Nanobody recognition of a lichenan-specific phosphotransferase IIB component

An exposed β-strand edge beside a helix poses a mixed chemical problem. The strand offers backbone groups that need precisely aligned hydrogen-bond partners, while the surrounding surface interleaves hydrocarbon with acidic and basic side chains. Such a site on the lichenan-specific phosphotransferase enzyme IIB component was the target for a ranked series of nanobody variants. All structures were modeled, and the effects on binding are estimates that have not been tested by experiment.

Target sequence: MKKIMLICSAGMSSSLLVKKMLEASSKRGLDTEVLAVAEADVHKHVQNTDAVLLAPQVRFLAKNLKRKLEPQGIPVEIIDSIDFGTMDGDKVLNQAINMMQADN

Starting nanobody: EVQLVESGGGLVQPGGSLTLSCAASGFTVSNYYMAWYRQAPGKKRELVAYIKTSGGTDYMDSVKGRFTISRDNAKNSVYLQMNSLRAEDTAVYYCAKIVFEGSPVTYRVTTYWGQGTLVTVSS

Predicted complex (target, then binder):
């Protein structure tokens, strides 16, 4: 089971993007869990997360999250702005997979 | 307990036809996405076709127009009709139950697999 945290701004619905990510995951035969959390709730869920994706609207969090999480082996990236804006679940999922396939 | 039992695999000549069956127990097939996947030797398992709870279907490009997924709710079974078979269709075919789950925070997809049935397309 691959576990991805998607961090978005408060009041934004990411359910469509996440649904499209899970559809792409099923087409690949991958079991995937996506936690779609607002920034305030990140600390409650970060344990057992394989990769963290930031919506572009919360890019300001990237520096602090990378400092905290990358030493723990948890890669952190900002979602490609075009892929986020077009709700391209397959490319966003692929970004997460590539993060988890980075060495060590 | 979820069980998926595939049958109907075998040896068939190119251009031939074959029907795969998947008998499900422990759940109602119409309540879930049901799918056929296949795995050729040395290849990754790939999605062939799926059927949604609504009855809507989709196929990988290479099988469109040749394969048809269907279900029989009375028999709690799913089928894959395979026509115009080609050598590249040779694989172990797996029936699968796909479970999408969502709550306000957590979204998940989980796949439950059958044991597989071998289809060999050879002269």
């Amino acid at each position: 089971m691959k576990k991805i945290m998607l961090i978005c701004s408060a009041g934004m619905s990411s359910s469509l993007l996440v649904k499209k990510m899970l559809e792409a995951s099923s087409k690949r035969g991958l079991d995937t869990e996506v936690l779609a959390v607002a920034e305030a709730d990140v600390h409650k869920h970060v344990q057992n997360t394989d990769a963290v994706l930031l919506a572009p609207q919360v890019r300001f969090l990237a520096k602090n999250l990378k400092r905290k999480l990358e030493p723990q082996g948890i890669p952190v990236e900002i979602i490609d702005s075009i892929d986020f804006g077009t709700m391209d679940g397959d490319k966003v999922l692929n970004q997460a997979i590539n993060m988890m396939q980075a060495d060590n | 307990e979820v069980q998926l039992v595939e049958s109907g695999g075998g040896l068939v000549q190119p251009g031939g036809s074959l029907t795969l069956s998947c008998a499900a127990s422990g759940f109602t097939v119409s309540n879930y996405y049901m799918a056929w996947y296949r795995q050729a030797p040395g290849k990754k398992r790939e999605l062939v076709a799926y059927i949604k709870t609504s009855g809507g279907t989709d196929y990988m490009d290479s099988v469109k127009g040749r394969f048809t997924i269907s279900r029989d709710n009375a028999k709690n079974s799913v089928y894959l009709q395979m026509n115009s078979l080609r050598a590249e269709d040779t694989a172990v075919y797996y029936c699968a139950k796909i479970v999408f789950e969502g709550s306000p925070v957590t979204y998940r997809v989980t796949t439950y697999w059958g044991q597989g049935t071998l289809v060999t397309v050879s002269s």

Residues are numbered sequentially along each chain, without an antibody numbering scheme. In the starting model, the binder's CDR3 loop lay along the strand, with V105, Y107 and V109 forming backbone hydrogen bonds to target A36, V34 and T32. Binder R108 formed a salt bridge with target E33, and T111 hydrogen-bonded to target D31. The target helix and the loop after it met binder I98 and F100, along with framework residues Y37, L47 and W113. Each design was compared with its parent, the best design up to that point.

1. Compared with the parent, the binder carrying Y107→F and R108→P showed a large predicted loss of affinity. No reliable binding geometry emerged. Phenylalanine removed only a hydroxyl from the ring beside target S15 and V18, whereas proline removed the charge that paired with target E33. Proline also fits poorly in a strand, making it the likelier cause, although the substitutions were not separated.

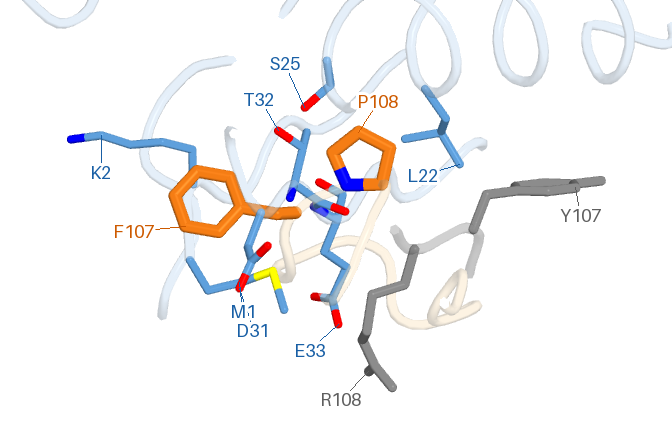
Y107→F and R108→P overlaid on the parent's pose near target M1, L22 and E33, with old side chains gray, new ones orange and target residues blue. These views use one predicted model apiece and draw its polar contacts as dashes; some don't hold up in repeat predictions, and the text doesn't count them.

2. The F100→T and T106→Q substitutions seemed to hurt predicted binding badly. In the parent, F100 had covered target L22 and E23 on the helix, and T106 had rested against target E33. A small threonine would plausibly leave the leucine less covered, but the new complex was too uncertain to show this.

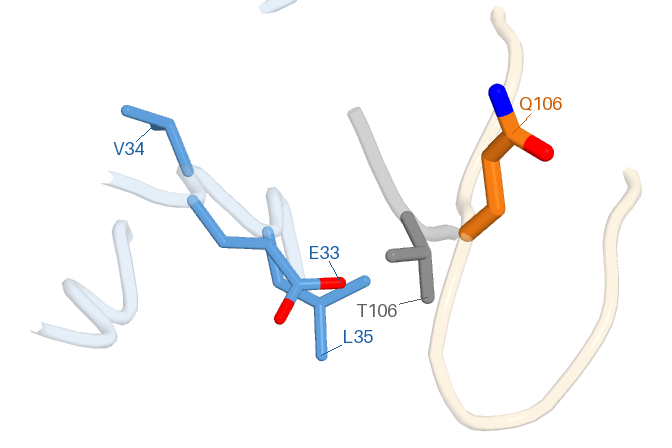
T106→Q beside target E33, V34 and L35.

3. The V109→Y substitution was predicted to leave the nanobody far less able to bind. Valine had fitted against target L22 and T32 while its backbone paired with the strand. The variant could not be placed with confidence, suggesting that the space between helix and strand was too tight for an aromatic ring.

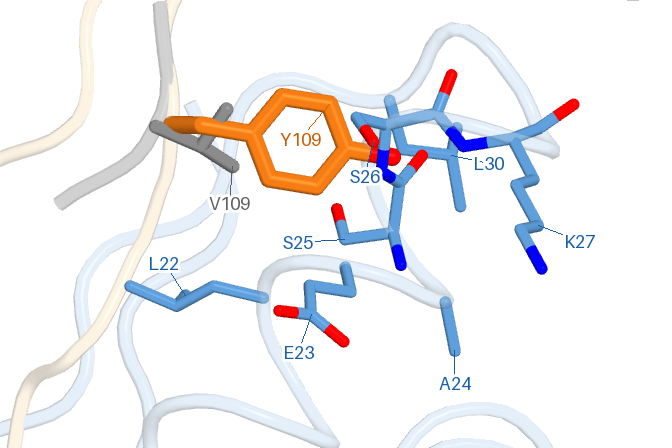
V109→Y overlaid on the parent's pose near target L22, S25, S26 and L30.

4. With R108→K and T111→G, the binder was expected to bind much less avidly. Its position on the target was unresolved. Lysine kept the charge facing target E33 but lacked arginine's reach and forked hydrogen-bonding group. Glycine removed the hydroxyl available to target D31 and may have loosened the backbone. Either could have contributed.

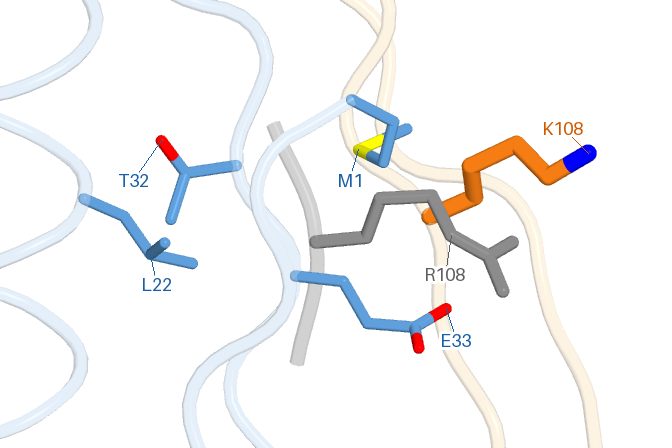
R108→K overlaid on the parent's pose near target M1, T32 and E33.

5. When Y50→F and V105→I were introduced, predicted binding improved. In CDR2, F50 lay against target K27, which the tyrosine had only grazed. In CDR3, I105 retained the backbone bond to target A36, and its longer side chain reached target H45. Added nonpolar contact at either position could explain the gain. This design became the parent.

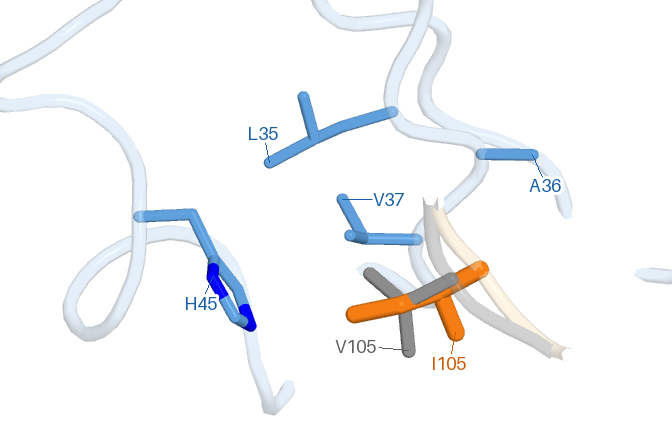
V105→I among target L35, A36, V37 and H45.

6. The T106→K, R108→N design was set against the new parent, and its computed binding was inferior. The salt bridge to target E33 passed to K106, which also touched target L35. N108 stayed against target E33 but lost target M1, and binder Y107 lost target S15. Moving the positive charge apparently did not replace everything that arginine had supplied.

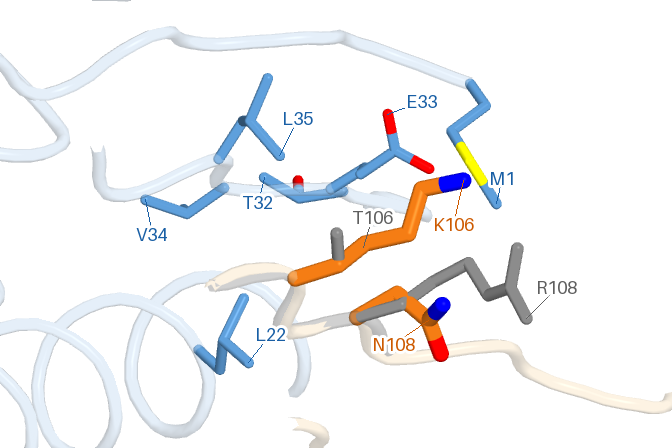
T106→K and R108→N near target M1, E33 and L35.

7. Relative to the parent, the binder carrying Y107→N showed essentially no change in predicted affinity. Asparagine kept the backbone bond to target V34 and the contact with target V18, but not S15. Elsewhere, F100 lost target E23 and R108 lost target M1. In this setting, backbone pairing at 107 seemed to matter more than the ring. The parent was retained.

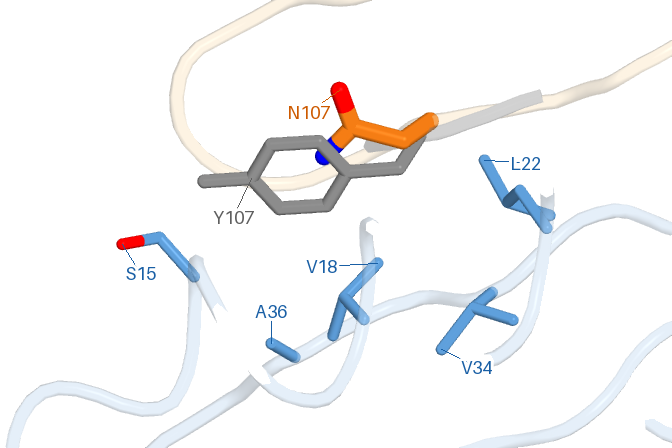
Y107→N near target S15, V18 and V34.

8. Together, Y107→V and R108→Q appeared to do severe harm to modeled binding. No dependable complex was obtained. Valine put a short, branched side chain where the ring had met target S15 and V18, and neutral glutamine could not form a salt bridge with target E33. The tolerance seen in design 7 cast suspicion on the lost arginine, though valine need not behave like asparagine.

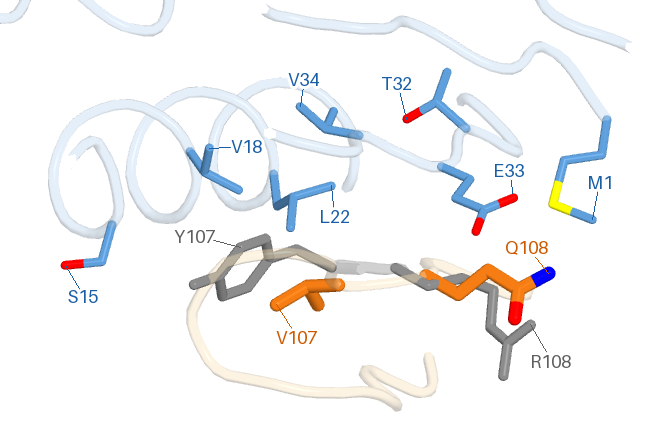
Y107→V and R108→Q near target M1, S15, V18 and E33.

9. The G102→Y substitution was predicted to leave the binder far better able to bind. Glycine at this CDR3 position had made no persistent contact, whereas tyrosine lay against target K19 and L22. Binder Y107 also reached target K19, while I98 drew back from target S26 and F100 from target E23. Covering the leucine and the lysine's hydrocarbon stem probably outweighed those losses. This design became the parent.

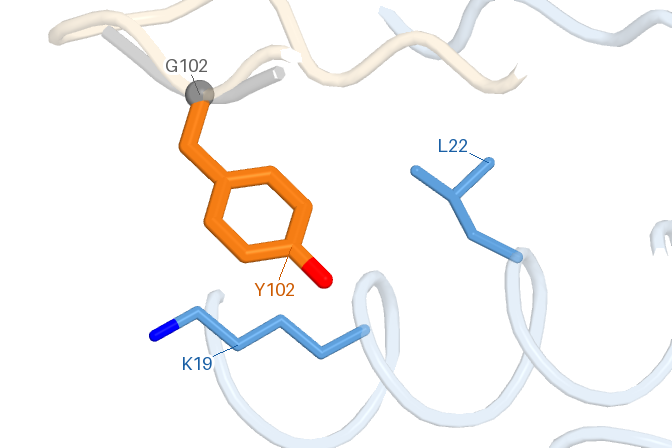
G102→Y beside target K19 and L22.

10. With F100→S and Y107→D, the binder was expected to bind far less avidly. In the parent, F100 had touched target L22 and S26, and Y107 had spread across target S15, V18, K19, L22 and A36. Small polar replacements would cover this largely nonpolar patch poorly, and burying a carboxylate is costly, but the model gave no trustworthy arrangement to inspect.

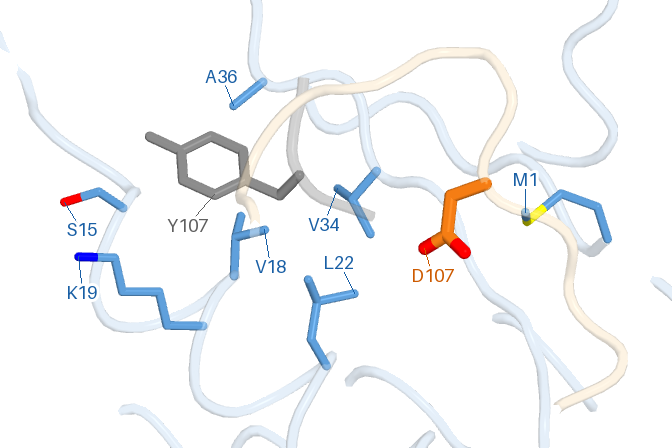
Y107→D overlaid on the parent's pose near target V18, K19, L22 and A36.

11. When Y107→H and T110→K were introduced, predicted binding weakened. Histidine preserved the backbone bond to target V34 and contact with target V18 and L22, but gave up S15, K19 and A36. Binder R108 also lost target M1. K110 formed a salt bridge with target D31, which threonine had only skimmed, yet this apparently failed to offset the reduced coverage.

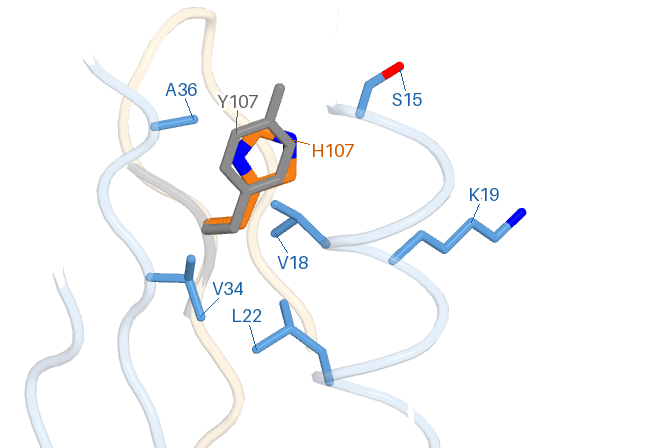
Y107→H among target S15, V18, K19, L22 and A36.

12. The T110→G, T111→V design was compared with the parent, and its computed binding was poorer. V111 kept the backbone bond to target D31 and touched target G29, but lacked the hydroxyl for the side-chain hydrogen bond. Position 110 remained marginal to the interface. The missing bond, glycine's flexibility or both may have been responsible.

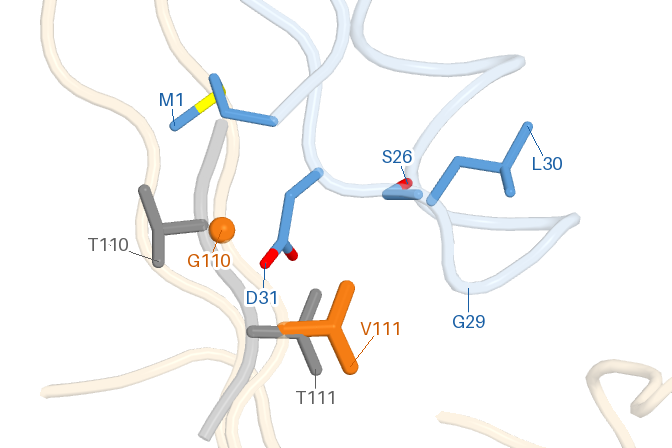
T110→G and T111→V near target G29, L30 and D31.

13. Against the parent, the binder carrying G56→S showed about the same predicted affinity. Neither residue at this CDR2 position made lasting contact with the target, consistent with the neutral result. The substitution was not carried forward.

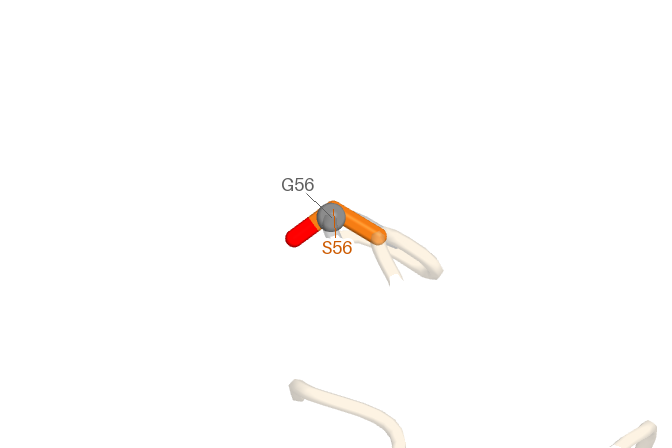
G56→S, with no target residue close enough to be drawn.

14. The F100→Y and R108→Y substitutions seemed to hurt predicted binding greatly. Y100 stayed against target L22 and hydrogen-bonded to target S26. Y108 still touched target E33 but lost the salt bridge and the contact with target M1. Those losses offered the simpler explanation, although a cost from the new hydroxyl at 100 could not be excluded.

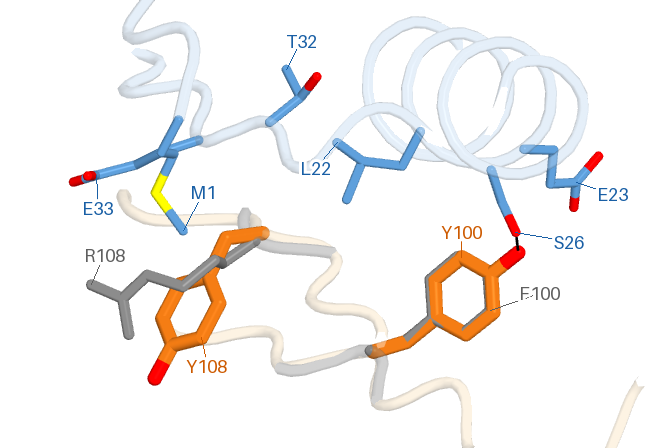
F100→Y and R108→Y near target M1, L22, S26 and E33.

15. The Y102→G and I105→V substitutions were predicted to leave the binder much less able to bind. Both restored starting residues. G102 no longer covered target K19 and L22, and binder Y107 lost both as well. V105 kept its backbone bond but fell short of target H45. Together with design 9, this suggested that Y102 also helped seat Y107 against the helix.

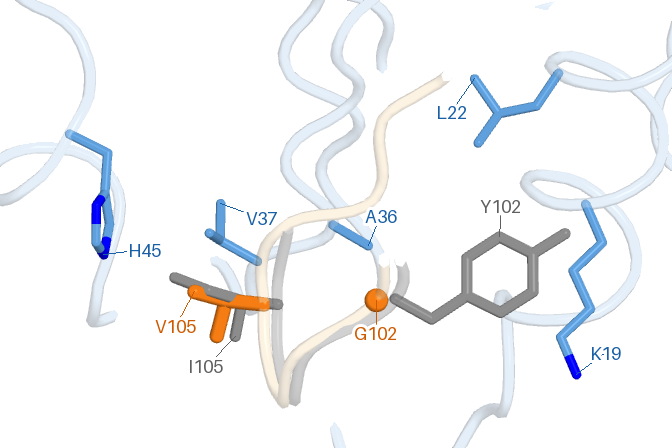
Y102→G and I105→V near target K19, L22, A36 and H45.

16. With Y107→I and T110→L, the binder was expected to hold the target far more weakly. The models did not settle on a convincing complex. Branched isoleucine may have fitted badly where the flat ring had lain between target V18, L22 and A36. Position 110 had only brushed target M1 and D31, but an effect of leucine remained possible.

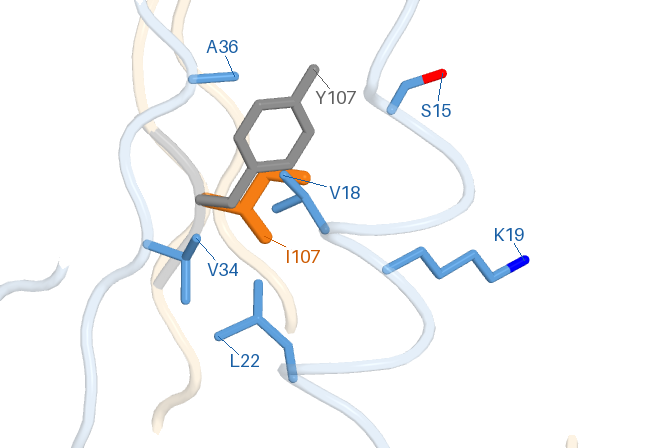
Y107→I among target V18, K19, L22 and A36.

17. When I98→L and R108→H were introduced, predicted binding weakened sharply. The binder's placement became uncertain. I98 had made only glancing contact with target S26, while R108 had paired with target E33. Histidine, shorter and mostly uncharged at neutral pH, was probably a poor replacement, though leucine might also have disturbed the base of CDR3.

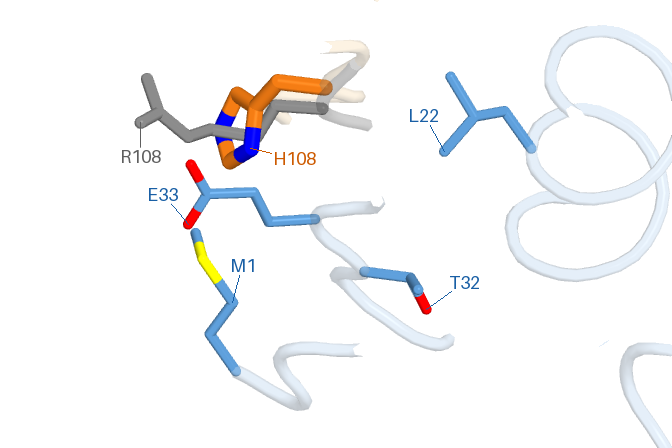
R108→H near target M1, T32 and E33.

18. The Y33→N, F50→Y design was set against the parent, and its computed binding was superior. F50 no longer had a steady target contact in that parent, whereas the restored tyrosine hydrogen-bonded to target S26 and lay against S26 and K27. Binder K52 and D58 gained salt bridges to target E23 and K27, respectively, and F100 regained target E23. Binder position 33, in CDR1, made no persistent contact in either form, although it could have acted indirectly. Both substitutions were kept.

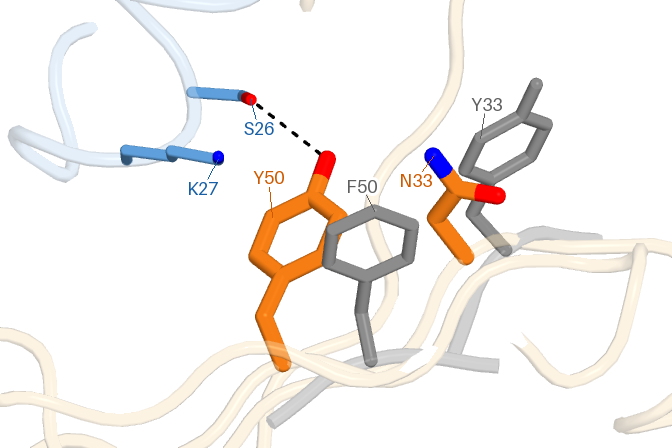
Y33→N and F50→Y, with target S26 and K27.

Design 18 was the best overall, with predicted binding far better than that of the start and a confidently modeled interface. It differed from the start by Y33→N, G102→Y and V105→I, position 50 having returned to tyrosine.

Final nanobody: EVQLVESGGGLVQPGGSLTLSCAASGFTVSNYNMAWYRQAPGKKRELVAYIKTSGGTDYMDSVKGRFTISRDNAKNSVYLQMNSLRAEDTAVYYCAKIVFEYSPITYRVTTYWGQGTLVTVSS

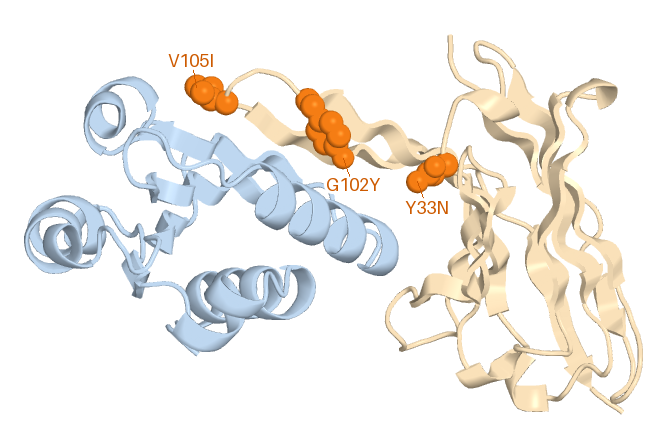
The final complex, with the target pale blue, the binder pale orange and side chains that differ from the start as orange spheres.

The predictions favored a binder that paired with the target strand through the backbone of positions 105, 107 and 109 while covering the adjacent helix. The clearest gain came from tyrosine at 102, over target K19, in an aromatic group with F100 and Y107. Asparagine was tolerated at 107 before Y102 was present, but every later design that replaced the tyrosine fared worse, always alongside another substitution. Position 109 favored compact valine over tyrosine.

On the less direct evidence of paired substitutions, the models also favored isoleucine at 105 toward target H45, arginine at 108 against target E33 and M1, and threonine at 111 for target D31. In the final setting, binder Y50, K52 and D58 complemented the helix's polar and charged groups. The changes to avoid were bulk at 109, glycine at 102, small polar residues at 100, loss of the hydroxyl at 111 and replacement of R108, which accompanied weaker predicted binding even when a positive charge was retained.